Designing a minibinder for a prolyl 4-hydroxylase domain protein

The surface this binder covers has an exposed strand edge, with greasy helical side chains on one side and loops bearing aromatic rings on the other. It belongs to the target, a prolyl 4-hydroxylase alpha subunit Fe(2+) 2OG dioxygenase domain-containing protein. Every structure and change in binding described here is computed, and none has been checked by measurement.

Target sequence: MSKIATAPSGMASNVVAAPTTASPLFQFQNASFVYEPFPIGLVTPVIEEQLYERLLDTYPDVSLFKKMSYLGNKNSVKYSLAEMNNPEEYRQFLAATPVWKEFYDWVKSKDFIVRTLAFLARNNIELGYLKPKSSKKSLLDSLTEAFQGRKTKDELGLSARFEFSVLPADGGQLHPHTDSPSKIITWVISMVRPGEWNSGFGGGTDMMRPKKTELNFNWVNRYLEFEDVDILRTFDFRPNQGLVFVKTFNSWHGVRTMTGAGSNMLRRTLTINIEKVDESP

Starting binder, 66 residues: MIIIEEESKKKVKNFEEALEAFREFLKEKGYDVDIEDLDILAIRYKGKIHIYAINKDYVFSLVYPY

Computed backbone of the complex, before any changes:
């Protein structure tokens, strides 16, 4: 048994240069993937157990969260703590909470993005080209950089953002959607202990398909009603679970209305998006 | 908005060939759009290269065998 990462016996020259600082955070080896109707991976457990417990113990109190409404519907709300929605509360929380600040710094780092891309590639999902919309580069210039092998993958213009997100068990839901085209890869990580969630309430992430084929591709900001989609697969909401998917224009997903009437339980998550930067609306 | 889906029979060897095939597809079909005016995501999985390309007027979803 070894508590300290060491080089294999034949390679003791520079153990400190190995990516040891990032290796214990996500447990990429626990993955399984499906590829239809779009590629999505399940990683469980996703976070090393001791770190997961520390993150859970310090998950932000819902009093810091902002109620977000989409579609103008009272029942289509979520509670969010995010840089874009409530930046002062978000920054104050991170400053006061060292374990979350450390995790945040890793998520914002190039290391997280590179490891996610490598993980996807090992699972037969390879991103070949991303054109930054706001870039002055032509398509030919972007291809030239990729083929020359310079820092193109490290400098594809990607950044990560994460948000704490909560839905109440009592009627919470997320209507069918695909997110905007600027979002490339999404991780959704459950933040509940055994006993903090009742699987009978639902809360799984549904992979969906519109019933009408003309709605199959979603170009921005459109939500559908649940009656407009078929559910193809459900990933149950379980402790220490990470879902990761590449967001295609047909990557319909959501959370059906939960049945926890009268319960105070919360479906707590962390959502991480790897997005294009330099994008012009 | 015009949505174009196609599973091509044209085999490609890599992302460069797939993008070139997509460029030729746009030209051959006569769509009024240059490839540089599209926001493009090219992904290889399960033995196929998927090109997703979009602007305000068009959505293209093309699949090329690998």
């Amino acid at each position: 048994m070894s508590k300290i990462a060491t080089a294999p016996s034949g390679m003791a020259s520079n153990v400190v240069a190995a990516p040891t600082t990032a290796s214990p955070l996500f447990q990429f080896q626990n993955a399984s993937f499906v590829y239809e109707p779009f590629p999505i991976g399940l990683v469980t457990p996703v976070i090393e157990e001791q770190l997961y417990e520390r993150l859970l113990d310090t998950y932000p109190d819902v009093s810091l969260f902002k109620k977000m409404s989409y579609l103008g519907n009272k029942n289509s709300v979520k509670y969010s703590l995010a840089e874009m929605n409530n930046p002062e509360e978000y920054r104050q929380f991170l400053a006061a909470t060292p374990v979350w600040k450390e995790f945040y710094d890793w998520v914002k780092s190039k290391d997280f993005i590179v490891r996610t891309l490598a993980f996807l590639a090992r699972n037969n999902i390879e991103l070949g080209y991303l054109k930054p919309k706001s870039s002055k580069k032509s398509l030919l210039d972007s291809l030239t950089e990729a083929f020359q092998g310079r820092k193109t993958k490290d400098e594809l213009g990607l950044s990560a953002r994460f948000e704490f997100s909560v839905l109440p068990a009592d009627g919470g839901q997320l209507h069918p959607h695909t997110d905007s085209p600027s979002k490339i890869i999404t991780w959704v990580i459950s933040m509940v202990r055994p006993g903090e969630w009742n699987s009978g309430f639902g809360g799984g992430t549904d992979m969906m398909r519109p019933k009408k084929t003309e709605l199959n591709f979603n170009w921005v900001n459109r939500y559908l009603e649940f009656e407009d989609v078929d559910i193809l697969r459900t990933f149950d909401f379980r402790p220490n679970q990470g879902l990761v998917f590449v967001k295609t224009f047909n990557s319909w997903h959501g959370v059906r209305t939960m049945t926890g009437a009268g319960s105070n339980m919360l479906r707590r998550t962390l959502t991480i998006n790897i997005e294009k930067v330099d994008e012009s609306p | 908005m015009i949505i174009i889906e196609e599973e091509s029979k044209k085999k490609v060897k890599n992302f460069e060939e797939a993008l070139e095939a997509f460029r030729e597809f746009l030209k051959e079909k006569g769509y009024d759009v240059d490839i540089e005016d599209l926001d493009i995501l090219a992904i290889r999985y399960k033995g196929k290269i998927h090109i997703y390309a979009i602007n305000k007027d068009y959505v293209f979803s093309l699949v090329y065998p690998y």

The binder's second strand, roughly Asp39 to Tyr45, pairs with the target's edge around Glu126 to Tyr129. Its first helix leans on target Leu143, and its other strands cover target Phe217, Trp219 and Phe249. Below, residues numbered above 66 are the target's, and lower numbers are the binder's unless marked. Each candidate is made from the baseline, the best design so far, and compared with it.

Candidate 1. Do D39E and A42I, both in the second strand, affect binding? Asp39 forms a salt bridge with Lys276, and Ala42 makes backbone hydrogen bonds with Gly128 and Tyr129. Result: They seem to: predicted binding improves, and this becomes the baseline. Glu39 keeps the bridge, hydrogen-bonds to Tyr129 and meets Pro132. Ile42 retains the Gly128 bond and rests against that glycine. Either longer side chain may help by covering more surface.

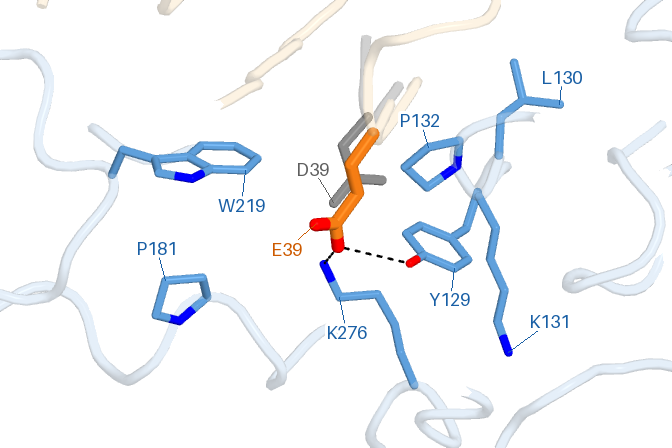
D39E near target Tyr129, Pro132 and Lys276, with the old side chain gray, the new one orange and target residues blue. The close-ups each come from a single predicted structure, whose polar contacts are dashed; the description keeps to bonds found in a majority of the models.

Candidate 2. Are L41T and I43S favourable or unfavourable? In the same strand, Leu41 only grazes the target around Ile184, while Ile43 lies against Leu127. Result: Neither; they look neutral in the prediction, so the baseline stays. Both small polar replacements make only faint contact. Backbone pairing may hold this stretch well enough without the larger side chains.

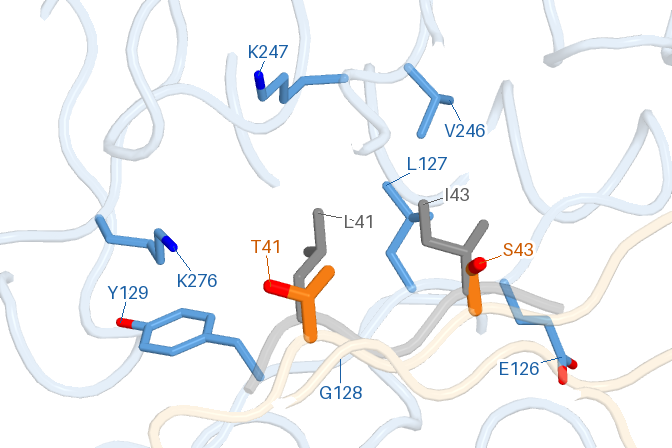
L41T and I43S beside target Glu126 to Tyr129.

Candidate 3. Does binding drop with E39D and I54K? Glu39 engages Tyr129, Pro132 and Lys276, and Ile54, in the third strand, touches Trp219. Result: No, it is predicted to hold steady, and neither swap is kept. Asp39 gives up Tyr129 and sits near the like-charged Glu279, but preserves the salt bridge. Lys54 merely brushes Pro181. The Tyr129 hydrogen bond thus appears dispensable.

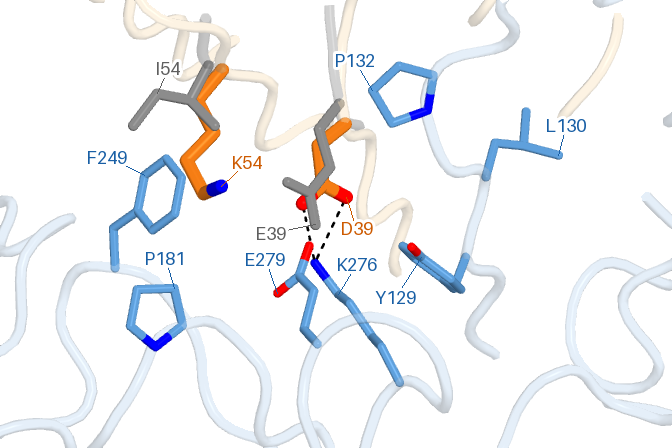
E39D and I54K with target Tyr129, Pro181, Lys276 and Glu279.

Candidate 4. Do L38V and E39M affect binding? The loop residue Leu38 skims Leu130 to Pro132, and Glu39 supplies the charge opposite Lys276. Result: They seem to: predicted binding weakens sharply, and the baseline stands. Val38 makes little contact. Met39 touches Tyr129 but cannot form a salt bridge, and Glu36 loses a backbone bond to Lys133. The missing charge is a plausible cause, though Val38 may contribute.

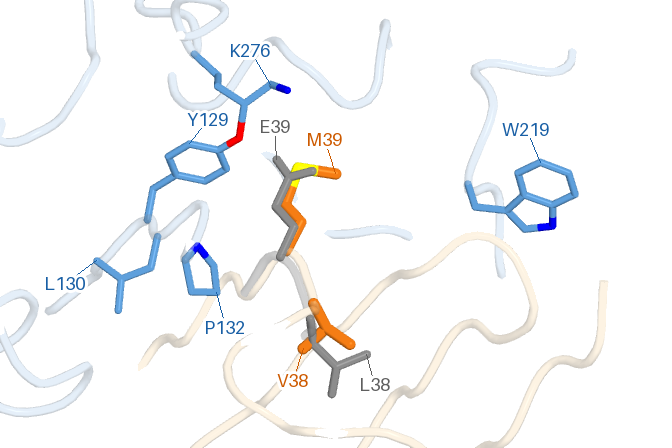
L38V and E39M near target Tyr129, Leu130 and Lys276.

Candidate 5. Are E5F and R44K favourable or unfavourable? Glu5, in the first strand, lies on Phe217. Arg44 holds Glu126 through both a backbone bond and a salt bridge. Result: Favourable, by prediction, and both are carried forward. Lys44 preserves those links, and Phe5 still meets Phe217. A ring probably suits that aromatic neighbour better than a carboxylate does, although neither swap is tested alone.

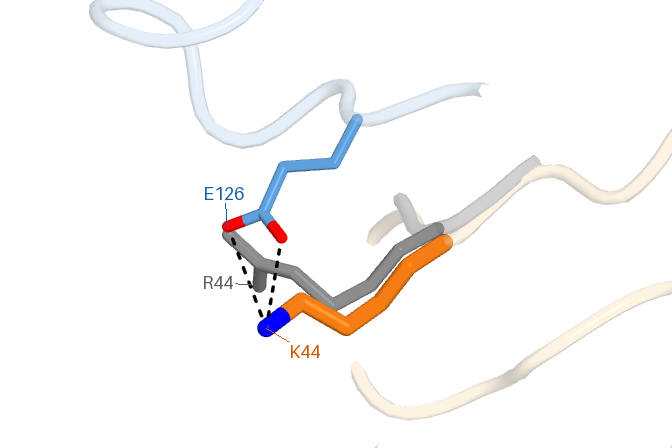
R44K opposite target Glu126.

Candidate 6. Does binding drop with E7Q and L41R? Glu7, in the first strand, has no lasting target contact, and Leu41 now rests on Ile184. Result: No, modelled binding stays level, leaving the baseline unchanged. Gln7 remains uninvolved. Arg41 hydrogen-bonds to the backbone of Pro181 and Lys183, but its positive charge comes close to Lys276, which may offset the gain.

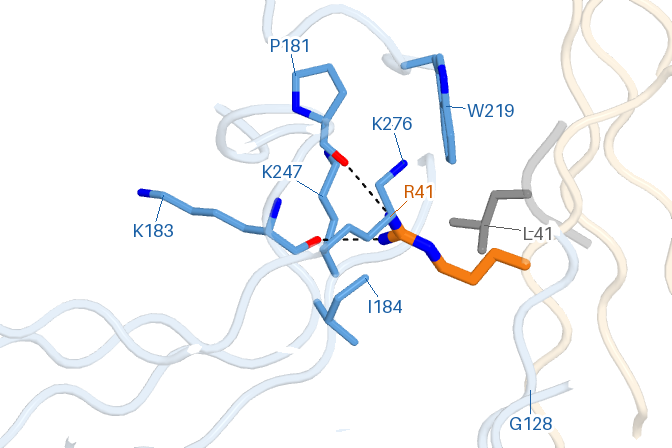
L41R among target Pro181, Lys183, Ile184 and Lys276.

Candidate 7. Do L38F and Y52L affect binding? Leu38 is only lightly engaged, whereas Tyr52, in the third strand, covers Thr248 and Phe249. Result: They seem to: computed binding weakens, so both are dropped. Phe38 finds no firmer contact, and Leu52 reaches only Phe249. Losing the broad tyrosine ring is the likelier explanation.

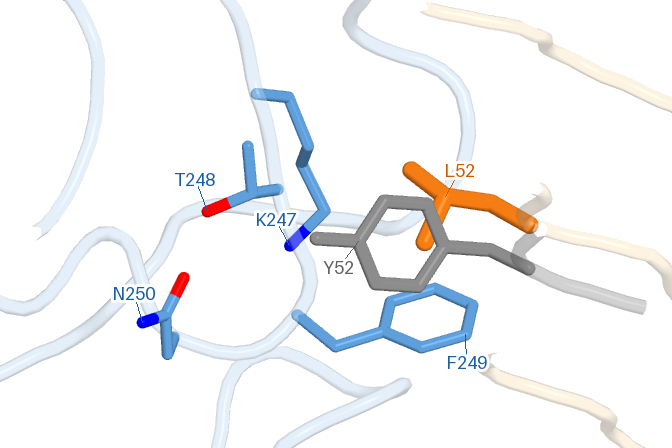
Y52L beside target Thr248 and Phe249.

Candidate 8. Are L19V and I43K favourable or unfavourable? Leu19, on the first helix, meets Leu140, and Ile43 sits against Leu127. Result: Strongly unfavourable in the prediction, and the baseline remains. No reliable bound arrangement emerges, so the new contacts are unknown. Since serine is tolerated at 43, the trouble may be a long, charged lysine in greasy surroundings, or the shortened helix residue.

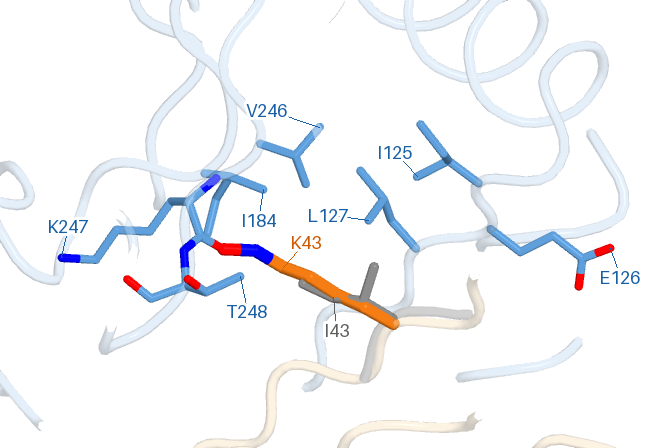
I43K with target Ile125, Leu127 and Val246.

Candidate 9. Does binding drop with the loop swaps E36K and L38Q? Binder Glu36 lies against Lys133 and bonds to its backbone, while Leu38 skims Leu130 to Pro132. Result: Yes, predicted binding drops steeply, and neither is adopted. The binder shifts, Lys36 has no stable contact, Gln38 only grazes Lys276, and Glu39 lets go of Tyr129. Repulsion from Lys131 and Lys133 could be pushing the loop away.

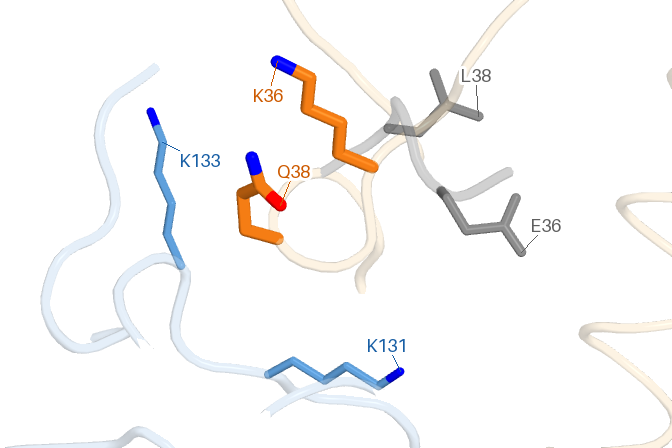
E36K and L38Q near target Lys131 and Lys133, with the old binder laid onto the new pose.

Candidate 10. Do F5T and Y45F affect binding? Phe5 rests on Phe217, and Tyr45, ending the second strand, nestles against target Tyr35, Pro39 and Ile125. Result: They seem to: modelled binding is far weaker, and the baseline is retained. Both replacements keep the same partners, so the contacts do not readily explain a loss this large. Ile3 and Val59 do leave Trp219, hinting that the smaller Thr5 unsettles the aromatic patch.

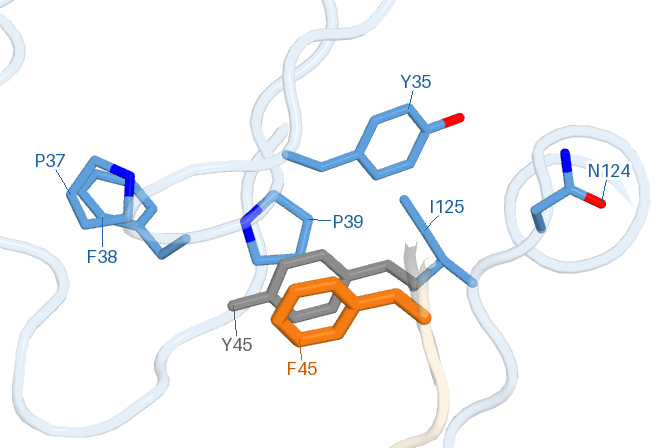
Y45F against target Tyr35, Pro39 and Ile125.

Candidate 11. Are I3H, E39D, I54F and V59A favourable or unfavourable? Ile3 in the first strand and Val59 in the fourth touch Trp219, which Ile54 just brushes. Val59 also meets Phe249, and Glu39 engages Tyr129, Pro132 and Lys276. Result: Favourable, as computed, and all four enter the baseline. His3 and Ala59 stay on Trp219, Asp39 keeps the salt bridge, and Phe54 reaches Pro181 and Phe249. A larger ring with a smaller neighbour may fit these loops better, but no single swap can be credited.

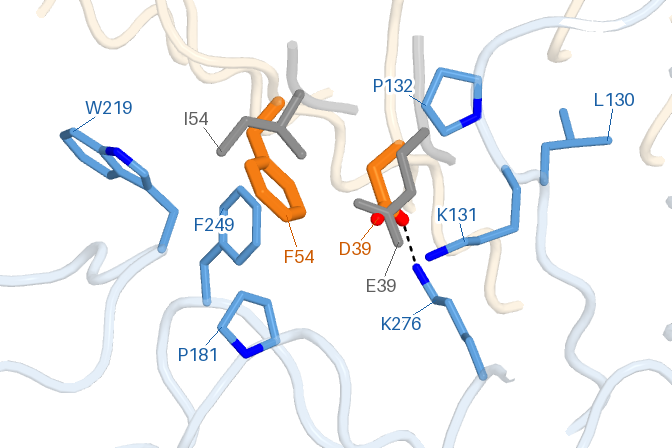
E39D and I54F with target Pro132, Pro181, Phe249 and Lys276.

Candidate 12. Does binding drop with I42V and A59N? Ile42 pairs with and covers Gly128, and Ala59 touches Trp219. Result: Yes, it is predicted to fall a long way, so the baseline stays. Both keep their partners, though Phe15 loses Leu127. The contacts explain little here; a polar amide may simply suit Trp219 less than alanine or valine does.

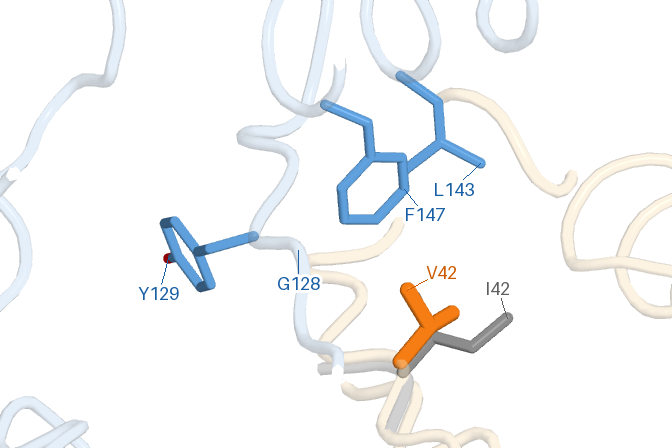
I42V near target Gly128, Tyr129, Leu143 and Phe147.

Candidate 13. Do L41R and S61A affect binding? Leu41 makes only glancing contacts around Ile184, and Ser61, in the fourth strand, lies on Phe217. Result: They seem to: predicted binding improves, giving a new baseline. Arg41 again bonds to the Pro181 and Lys183 backbone, now lying along Ile184 and Trp219 with no close approach to Lys276. Ala61 meets Phe217 and Phe249. As L41R appears in the neutral candidate 6, the gain may reflect its changed surroundings, the less polar Ala61, or both.

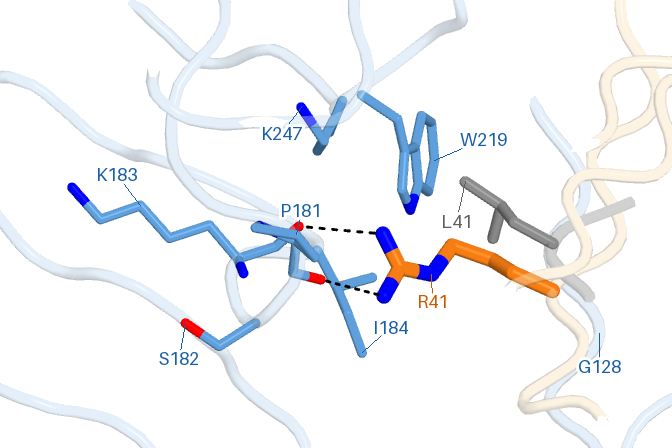
L41R with target Pro181, Lys183, Ile184 and Trp219.

Candidate 14. Are E36F, K44E, K46I and H50V favourable or unfavourable? Binder Glu36 grazes Lys133, and Lys44 forms a salt bridge with Glu126. The loop residue Lys46 touches target Tyr35 and bridges to target Glu36, while His50, in the third strand, meets Phe249. Result: Very unfavourable by prediction, and none is kept. Phe36 gains Leu139 and Ser142, Ile46 adds Asn124, and Val50 stays on Phe249. Both salt bridges vanish, however, and Glu44 faces another acid, which probably outweighs the added packing.

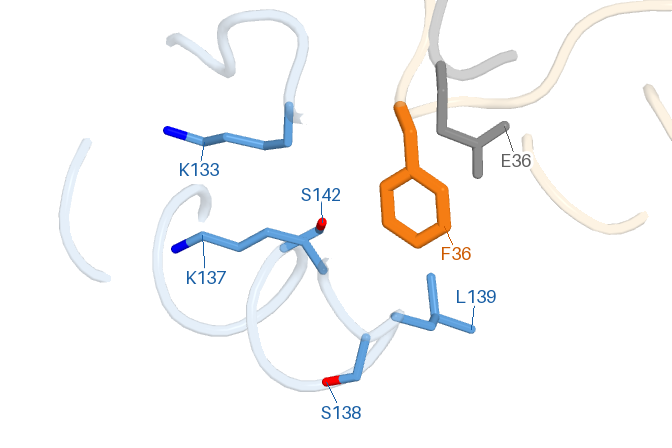
E36F near target Lys133, Leu139 and Ser142.

Candidate 15. Does binding drop with I40Y and R41F? Ile40 pairs backbone to backbone with Leu130, and Arg41 bonds to Pro181 and Lys183. Result: Yes, computed binding drops, and the baseline holds. Tyr40 touches Tyr129 and Lys131, and Phe41 meets Leu127, Leu130 and Ile184. The original hydrogen bonds are gone, and although others form nearby, adjacent rings may disturb the strand pairing.

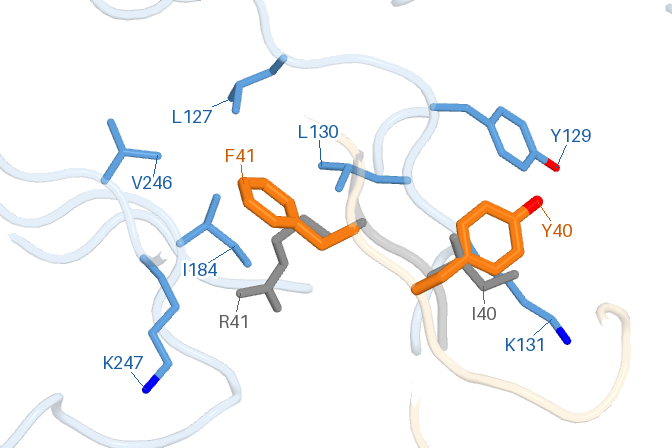
I40Y and R41F among target Leu127, Tyr129, Leu130, Lys131 and Ile184.

Candidate 16. Do F5E and F60Y affect binding? Phe5 now spans Phe217 and Phe249, while Phe60, in the fourth strand, hardly reaches Phe217. Result: They seem to: predicted binding weakens, and both are discarded. Glu5 keeps only Phe217, and Tyr60 has no consistent contact. This agrees with candidates 5 and 10 in suggesting a preference for a ring at position 5.

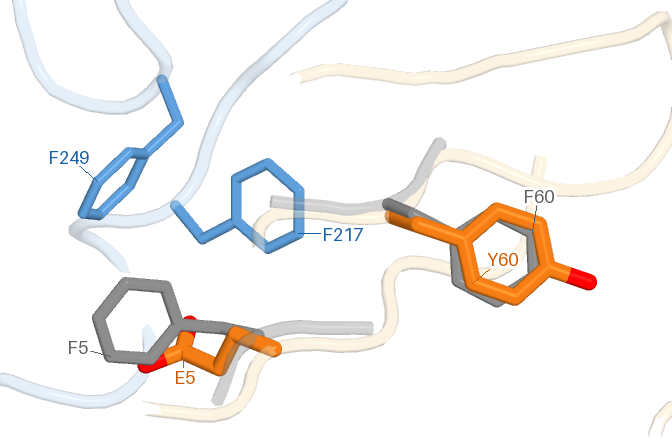
F5E and F60Y beside target Phe217 and Phe249.

The best design overall is candidate 13: MIHIFEESKKKVKNFEEALEAFREFLKEKGYDVDIEDLDIRIIKYKGKIHIYAFNKDYAFALVYPY

It carries I3H, E5F, L41R, A42I, R44K, I54F, V59A and S61A, with position 39 back at aspartate. Its interface is modelled with confidence, and its predicted binding is far better than that of the start.

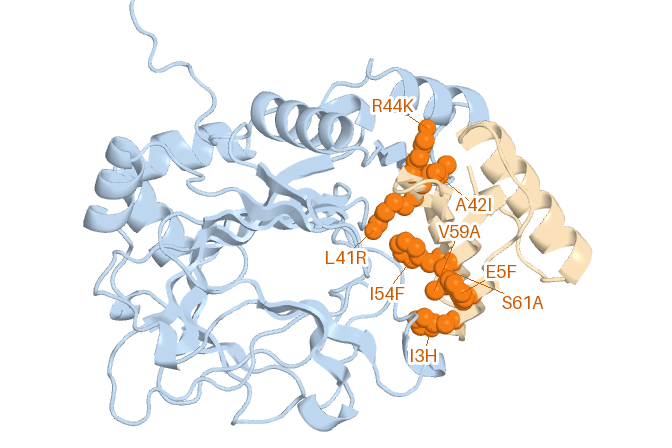
The whole final complex, with the target pale blue, the binder pale orange and side chains that differ from the start as orange spheres.

What does this target want? The predictions favor a strand that pairs with Glu126, Gly128 and Leu130 through binder positions 44, 42 and 40, with isoleucine at the latter two. They favor an acid at 39 for Lys276, positive side chains at 44 and 46 for target Glu126 and Glu36, and an arginine at 41 that reaches the Pro181 and Lys183 backbone while avoiding Lys276. Over Phe217, Trp219 and Phe249, they favor rings at 3, 5, 52 and 54 with small nonpolar residues at 59 and 61. Phe15, Leu19 and Tyr45 supply packing on the flanks.

Because the swaps come in groups, the warnings are tentative. The predictions argue against removing the salt bridges, placing lysine at 36 or 43, shrinking 5, 19, 42 or 52, putting asparagine at 59, and crowding rings into 40 and 41.